Q: What are the two sequences?

A: The target is an SMI1/KNR4 family protein from Xanthomonadaceae, possibly a single domain of it: MSTSEAPQTSTPTLSAEEIGKRFLNLLKGLKSRDDLSLERVQEVTGVALKRVSYPKENLESYFHVQPLEGGWSYSLDFILESASLKRGVSLSFEHGKDGFSEMSAVCDLDFEHYDKALKEIGFVVSPVYGEIGQLQSWRYTKFAEGGIGGDIDLSIIPQNVVAGSPGRICVKSIGTLN

The starting design is a 74-residue minibinder: MLKKLALVVKNKKTGKPYFVDGVGAVEEEDVEEYASNTLKSLKKLLKANGIDFDSIKYKFVPPMPREIFKEYLN

Backbone model:
Amino acid sequence: MSTSEAPQTSTPTLSAEEIGKRFLNLLKGLKSRDDLSLERVQEVTGVALKRVSYPKENLESYFHVQPLEGGWSYSLDFILESASLKRGVSLSFEHGKDGFSEMSAVCDLDFEHYDKALKEIGFVVSPVYGEIGQLQSWRYTKFAEGGIGGDIDLSIIPQNVVAGSPGRICVKSIGTLN
Amino acid sequence: MLKKLALVVKNKKTGKPYFVDGVGAVEEEDVEEYASNTLKSLKKLLKANGIDFDSIKYKFVPPMPREIFKEYLN
Repeated sequence: MSTSEAPQTSTPTLSAEEIGKRFLNLLKGLKSRDDLSLERVQEVTGVALKRVSYPKENLESYFHVQPLEGGWSYSLDFILESASLKRGVSLSFEHGKDGFSEMSAVCDLDFEHYDKALKEIGFVVSPVYGEIGQLQSWRYTKFAEGGIGGDIDLSIIPQNVVAGSPGRICVKSIGTLN
Repeated sequence: MLKKLALVVKNKKTGKPYFVDGVGAVEEEDVEEYASNTLKSLKKLLKANGIDFDSIKYKFVPPMPREIFKEYLN
């Protein structure tokens, strides 16, 4: 059982496409909400996460922000279970200059890719509309077998490549719901 | 030093959120530029969705778990 293999000393540099694929693979391996853990997230993605506390919100989070091309980055986040929140995981794409920046640099996996992948692993999708009929997000649910360990609810926040303009739809974020 | 910022946009009258997005990892010295650019883009996005800018209020906040903000979007 003993091994002399050196421990990983740095987080690999992953593209938007690669972290997206690994995030989907992480979700594929979950039968219920309780299957999520910091250890599993790090093991499946290969991304080491750093702890951060939000004392005013009574929240512990673990995250990694990775610079990408064109001023973009991804953020992989794990949220520790608390009295008010279930454990959670999310992947988001962030731009340092404009929160609604044009997304072509991080859209190799587009909305259609994520949607198809989630459906293939057992999620059922529904749209979430706002007060005036505007699409806000896509909700995905995978029911835990026998109701044990909690259902997995996700939200995708889509964004067209150019925010507010028709065209290809990218994924701004994907993550668990409380 | 990098700051993570989120944008909360709500209906003025109802308090219900329209959007919880615009998260960025931003150098502290760039926060005002980031906010200005994001608001310009927000106005364009609101127009495309038929939402009057005068009908909303917004706030840039430290990032919160996305699960909480997403629940406000139903």

Q: Where do they meet?

A: The binder's first helix lies along the target loop running from G96 to F100, while its strands reach target E94, E131 and Q134. All structures and binding changes here are computational predictions, not observations.

Q: Binder L7, on the first strand, rests against target F100. Would L7W hold the target more firmly?

A: No, the prediction is less firmly, and the starting design remains the incumbent, the best so far. The variant finds no reliable binding position. Tryptophan may be too bulky for the space leucine fills.

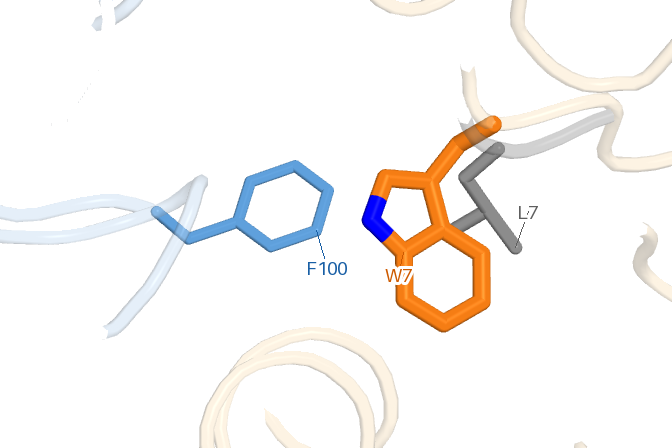
L7W near target F100, with the old side chain gray, the new one orange and target residues blue. Dashes in these pictures mark polar contacts in a single prediction; the text counts only contacts that most of the models share.

Q: Is L7R, replacing that same leucine beside F100, better, worse or the same as the incumbent?

A: Far worse, as modelled. Again the binder's placement is uncertain. Arginine probably brings a charge into a greasy environment that cannot compensate for it.

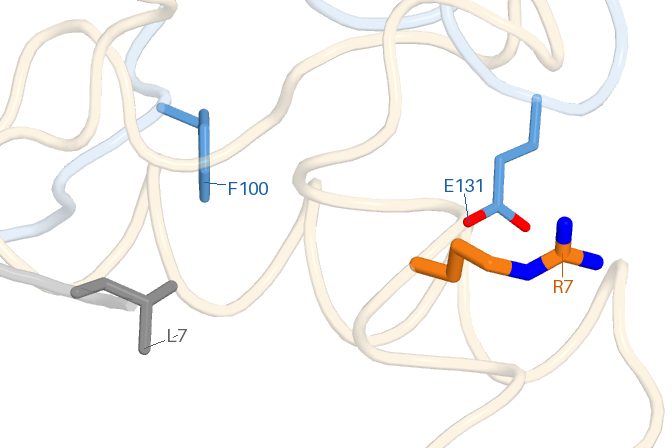
L7R laid onto the earlier design's pose, with target F100 and E131.

Q: Binder K44, on the first helix, has no lasting contact with the target. Should K44Y go into affinity maturation?

A: It is optional; predicted binding is about the same, and the incumbent stays. The tyrosine only grazes target A163, probably too lightly to matter.

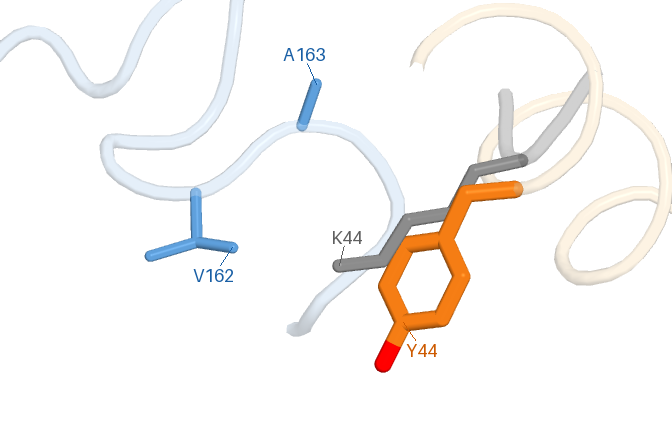
K44Y with target V162 and A163.

Q: Binder Y34, on that helix, lies against target G96, K97, D98 and G99. Is Y34F neutral for binding?

A: No, it is predicted to be beneficial and becomes the incumbent. Phenylalanine covers the same stretch, where glycines leave the backbone accessible to a flat ring. The contacts do not explain the gain, though removing the hydroxyl may spare the cost of burying a polar group.

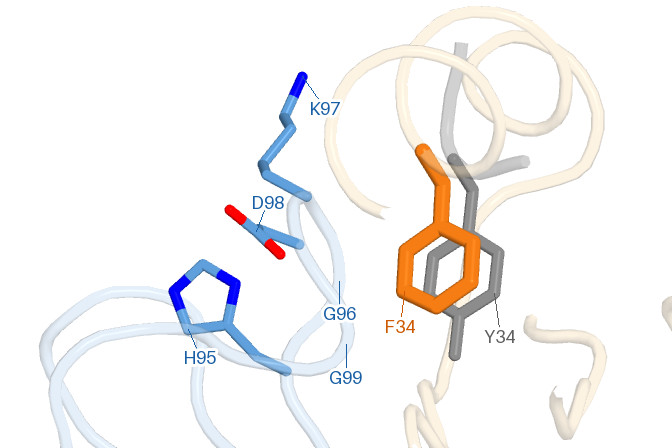
Y34F with the target stretch from H95 to G99.

Q: Binder E67, in a loop near the C-terminus, touches target L85 and N178. Would E67A tighten the hold?

A: No, the computed hold is about as firm as before, so it is not kept. Alanine touches target I79 and N178. Binder K70 gains a hydrogen bond to the N178 backbone, and binder M64 takes over from I68 against target E57, so neighbours may compensate.

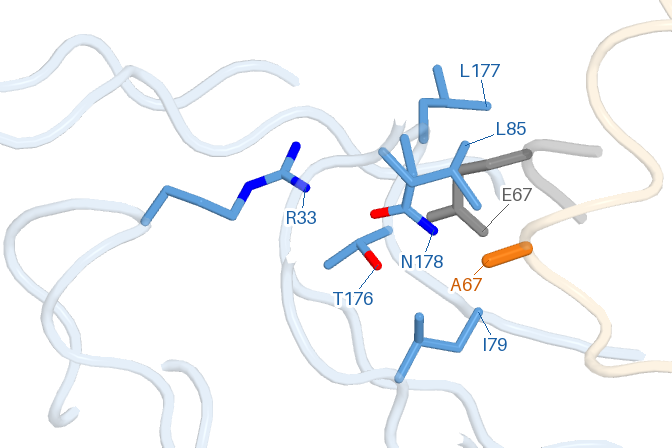
E67A with target residues including I79, L85 and N178.

Q: Binder L42, on the first helix, also meets target F100. How does L42I compare with the incumbent?

A: It is predicted to be worse. Isoleucine still reaches F100, but binder L7 no longer does. Branching closer to the backbone probably disturbs the fit of the side chains around that ring.

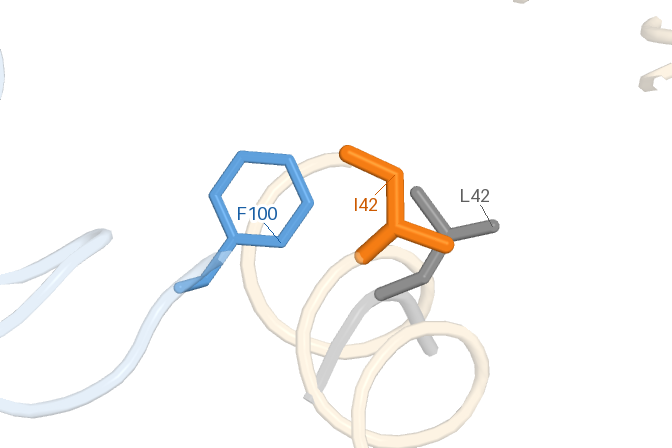
L42I with target F100.

Q: With F34 in place, binder L7 still leans on target F100. Should L7W be taken forward on this background?

A: No, it seems to undermine predicted binding here too. Tryptophan keeps no consistent contact with the target, suggesting again that a larger hydrophobic group cannot use leucine's space.

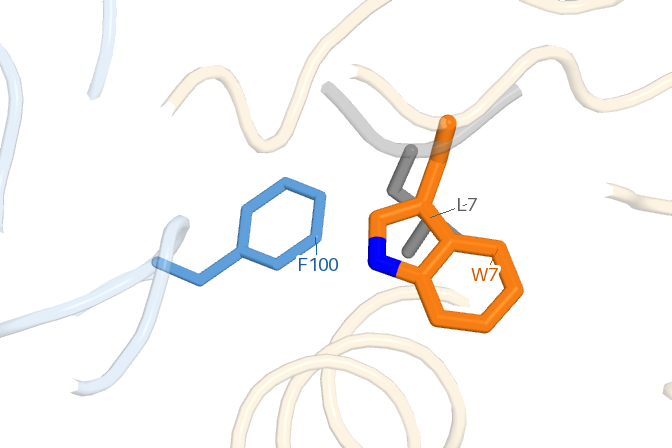
L7W with target F100.

Q: Binder L2, near the N-terminus, brushes target V65, and L7 contacts F100. Is L2Y+L7M a neutral change?

A: No, the pair is predicted to be detrimental. Tyrosine settles against V65, but methionine loses steady contact with F100. That fits a need for leucine's shape at position 7, although neither replacement is tested alone.

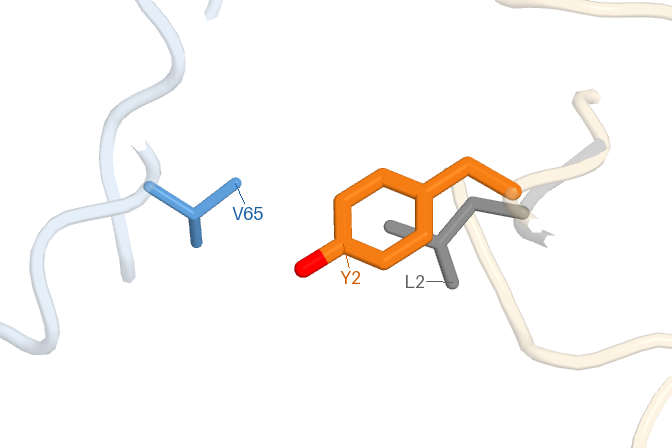
L2Y with target V65, the old binder laid onto the new pose.

Q: Binder G24, in a loop, lightly touches target E94 and H95. Would replacing it along with the leucine at F100, as L7N+G24A, give a firmer hold?

A: No, a far weaker one is expected, and no dependable pose emerges. Polar asparagine may suit F100 poorly, and alanine may restrict a turn that needs glycine. Their effects cannot be separated.

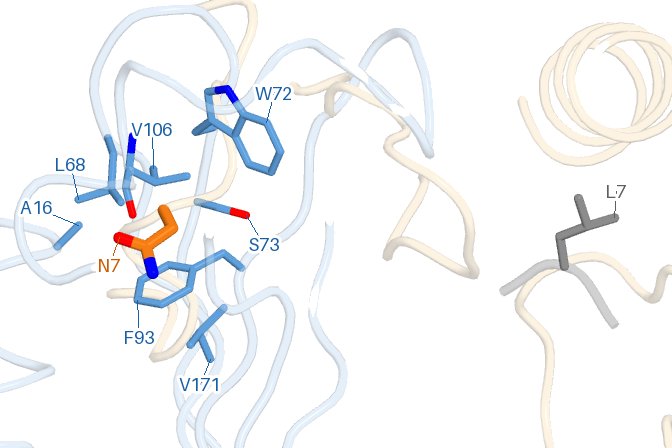
L7N laid onto the earlier design's pose, with target residues including L68, W72, S73 and F93.

Q: Binder G22, on the second strand, skims target G99, F100 and K172, while A25, in the following loop, shares a backbone hydrogen bond with target H95. Is G22A+A25S better, worse or the same?

A: Better in the prediction, making it the new incumbent. The pose shifts: S25 lies against target E94, A22 grazes it, and binder G24 hydrogen-bonds to it through the backbone. Binder V23 meets target G99, and L2 meets V65. Binder K4 loses its links to target S75 and D77, and N11 its bond to E131. Closer seating around E94 may outweigh those losses, but neither replacement can take the credit alone.

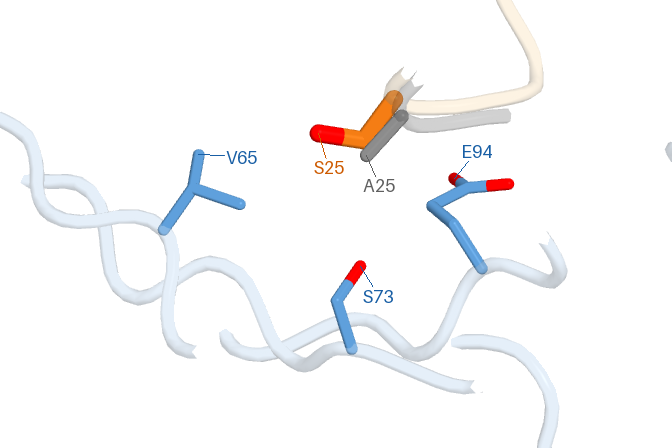
A25S with target V65, S73 and E94.

Q: Binder K4, on the first strand, forms a salt bridge with target E94, and the backbone of loop residue P63 hydrogen-bonds to target Y54. Should K4R+P63A advance?

A: No, modelled binding suffers. Arginine has no stable partner, and alanine only brushes Y54. Binder M64 also loses Y54, and L7 loses F100. Removing proline may loosen the loop, though the arginine could also be responsible.

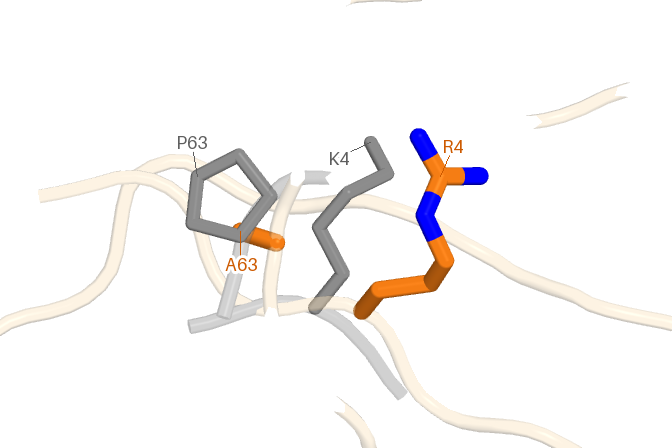
P63A and K4R, the old binder laid onto the new pose, with no target residue close enough to draw.

Q: Binder N11, on the first strand, now makes only glancing contact with target I132. Is N11D neutral?

A: No, it is computed to help, and it joins the incumbent. Aspartate sits more closely against I132, and distant binder E67 gains a hydrogen bond to the backbone of target N178. A charge is no obvious partner for isoleucine, so the contacts leave the reason unclear.

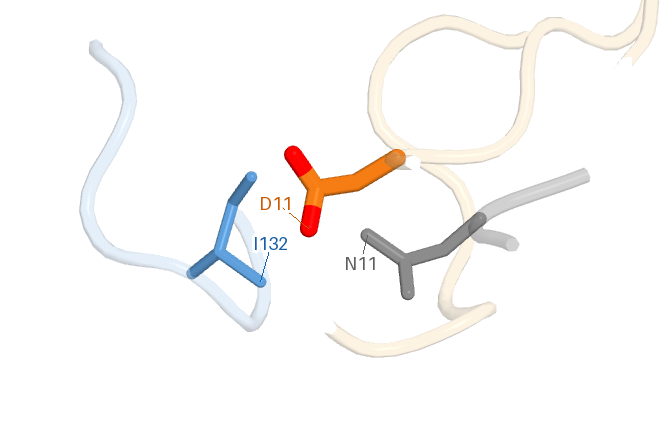
N11D with target I132.

Q: Binder F69, in the C-terminal loop, has no regular target contact. Would F69A bind more firmly?

A: No, about as firmly by prediction, and it is left out. Alanine makes no steady contact either. Binder E67 loses target L85 and N178, while binder D21 gains a salt bridge with target K172 and R66 reaches target I157. These shifts may offset each other.

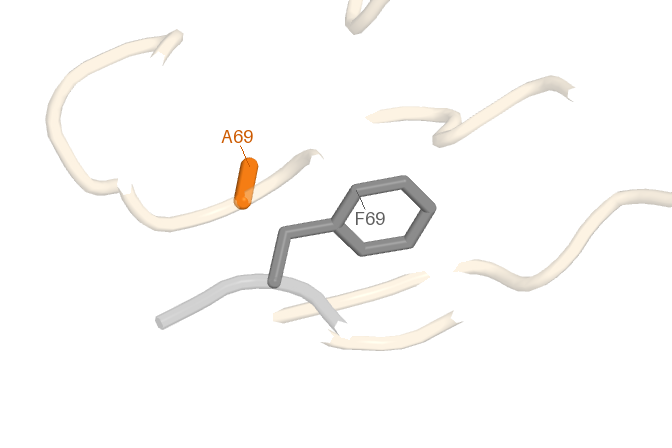
F69A, with no target residue close enough to draw.

Q: With D11 present, binder K4 still pairs with target E94, and P63 still bonds to Y54. How does K4R+P63A compare on this background?

A: The prediction is far worse. This time arginine forms salt bridges with target D77 and E94 and a hydrogen bond to S75. Yet alanine again barely reaches Y54, binder G24 loses its bond to E94, and D11 leaves I132. The weakened Y54 contact is common to both attempts and is a plausible cause. Added salt bridges need not improve an interface.

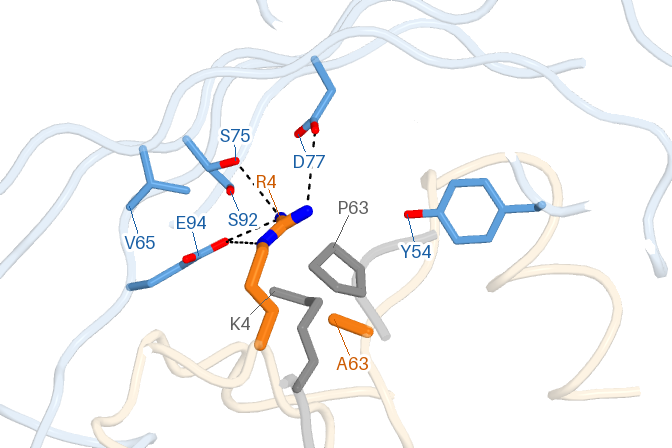
K4R and P63A with target residues including Y54, S75, D77 and E94.

Q: Binder F34 covers the target loop from G96 to G99. Should F34P go into the next round?

A: No, it is expected to damage binding severely. Proline touches only K97, and the pose shifts. Binder L7 loses F100, and new contacts at the binder's N-terminus do not make up the loss. Proline probably both uncovers the target loop and distorts the helix, since it lacks a backbone amide hydrogen.

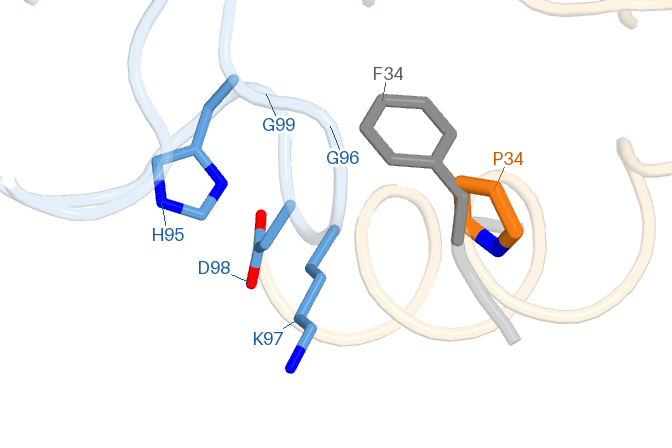
F34P with the target stretch from H95 to G99.

Q: Binder E67 touches target L85 and N178 and hydrogen-bonds to the N178 backbone. Is E67N neutral?

A: No, it is detrimental in the prediction. Asparagine keeps the hydrogen bond but loses the packing, while binder M64 leaves target Y54 and I68 leaves target E57. Since alanine was tolerated on an earlier background, shorter length alone is an unlikely explanation; asparagine may rearrange the loop unfavorably.

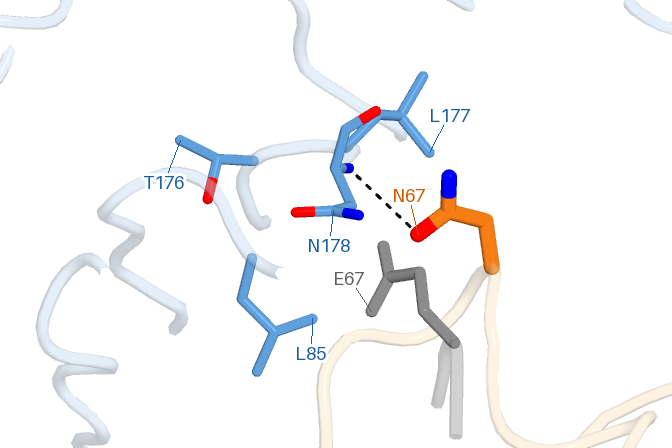
E67N with target L85, T176, L177 and N178.

Q: Binder P62 has no persistent target contact, while its loop neighbour P63 bonds to target Y54. Would P62F+P63I hold on more firmly?

A: No, much less firmly, as computed. Neither new residue keeps a target contact, and the pose shifts, separating binder D11 from target I132 and Y18 from Q134. The prolines probably keep this loop shaped to meet Y54, though their separate contributions are unknown.

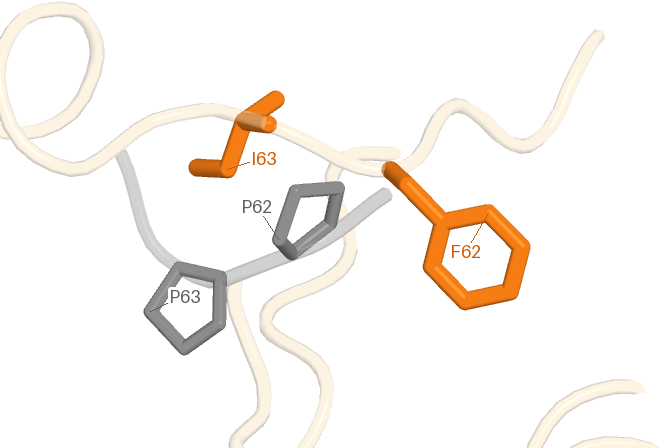
P63I and P62F, the old binder laid onto the new pose, with no target residue close enough to draw.

Q: Which design is best overall?

A: The one carrying N11D+G22A+A25S+Y34F. It is predicted to bind far better than the start, with a confidently modelled interface: MLKKLALVVKDKKTGKPYFVDAVGSVEEEDVEEFASNTLKSLKKLLKANGIDFDSIKYKFVPPMPREIFKEYLN

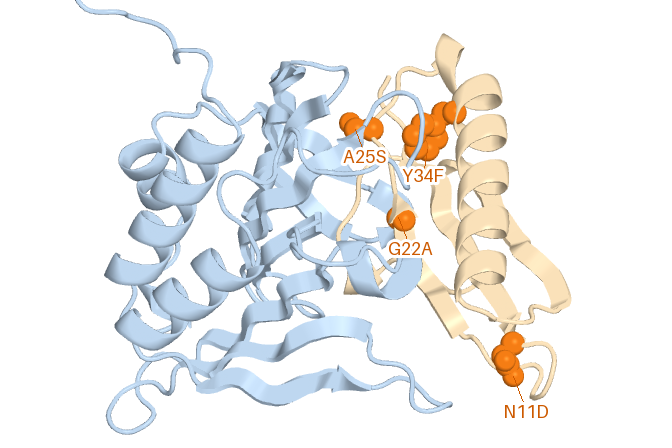
The final complex, with the target pale blue, the binder pale orange and side chains that differ from the start as orange spheres.

Q: What does this target want from a binder?

A: The predictions favor a closely fitted hydrophobic cluster around target F100, including binder L7, F19, L42 and L45, with leucine preferred at 7 and 42. They favor a flat, nonpolar ring at binder 34 over target G96 to G99. Beside it, binder N37, T38 and S41 hydrogen-bond to that loop, and E33 pairs with target K97, though these positions are not varied.

Around target E94, the favored arrangement has lysine at binder 4, glycine at 24, and A22 together with S25. Aspartate is preferred to asparagine at binder 11, next to target I132, and the proline-rich loop is best left to meet target Y54. Binder 44 and 69 appear more tolerant.

The predictions argue against bulky or charged residues at binder 7, isoleucine at 42, proline at 34, asparagine at 67, and combinations that remove P63.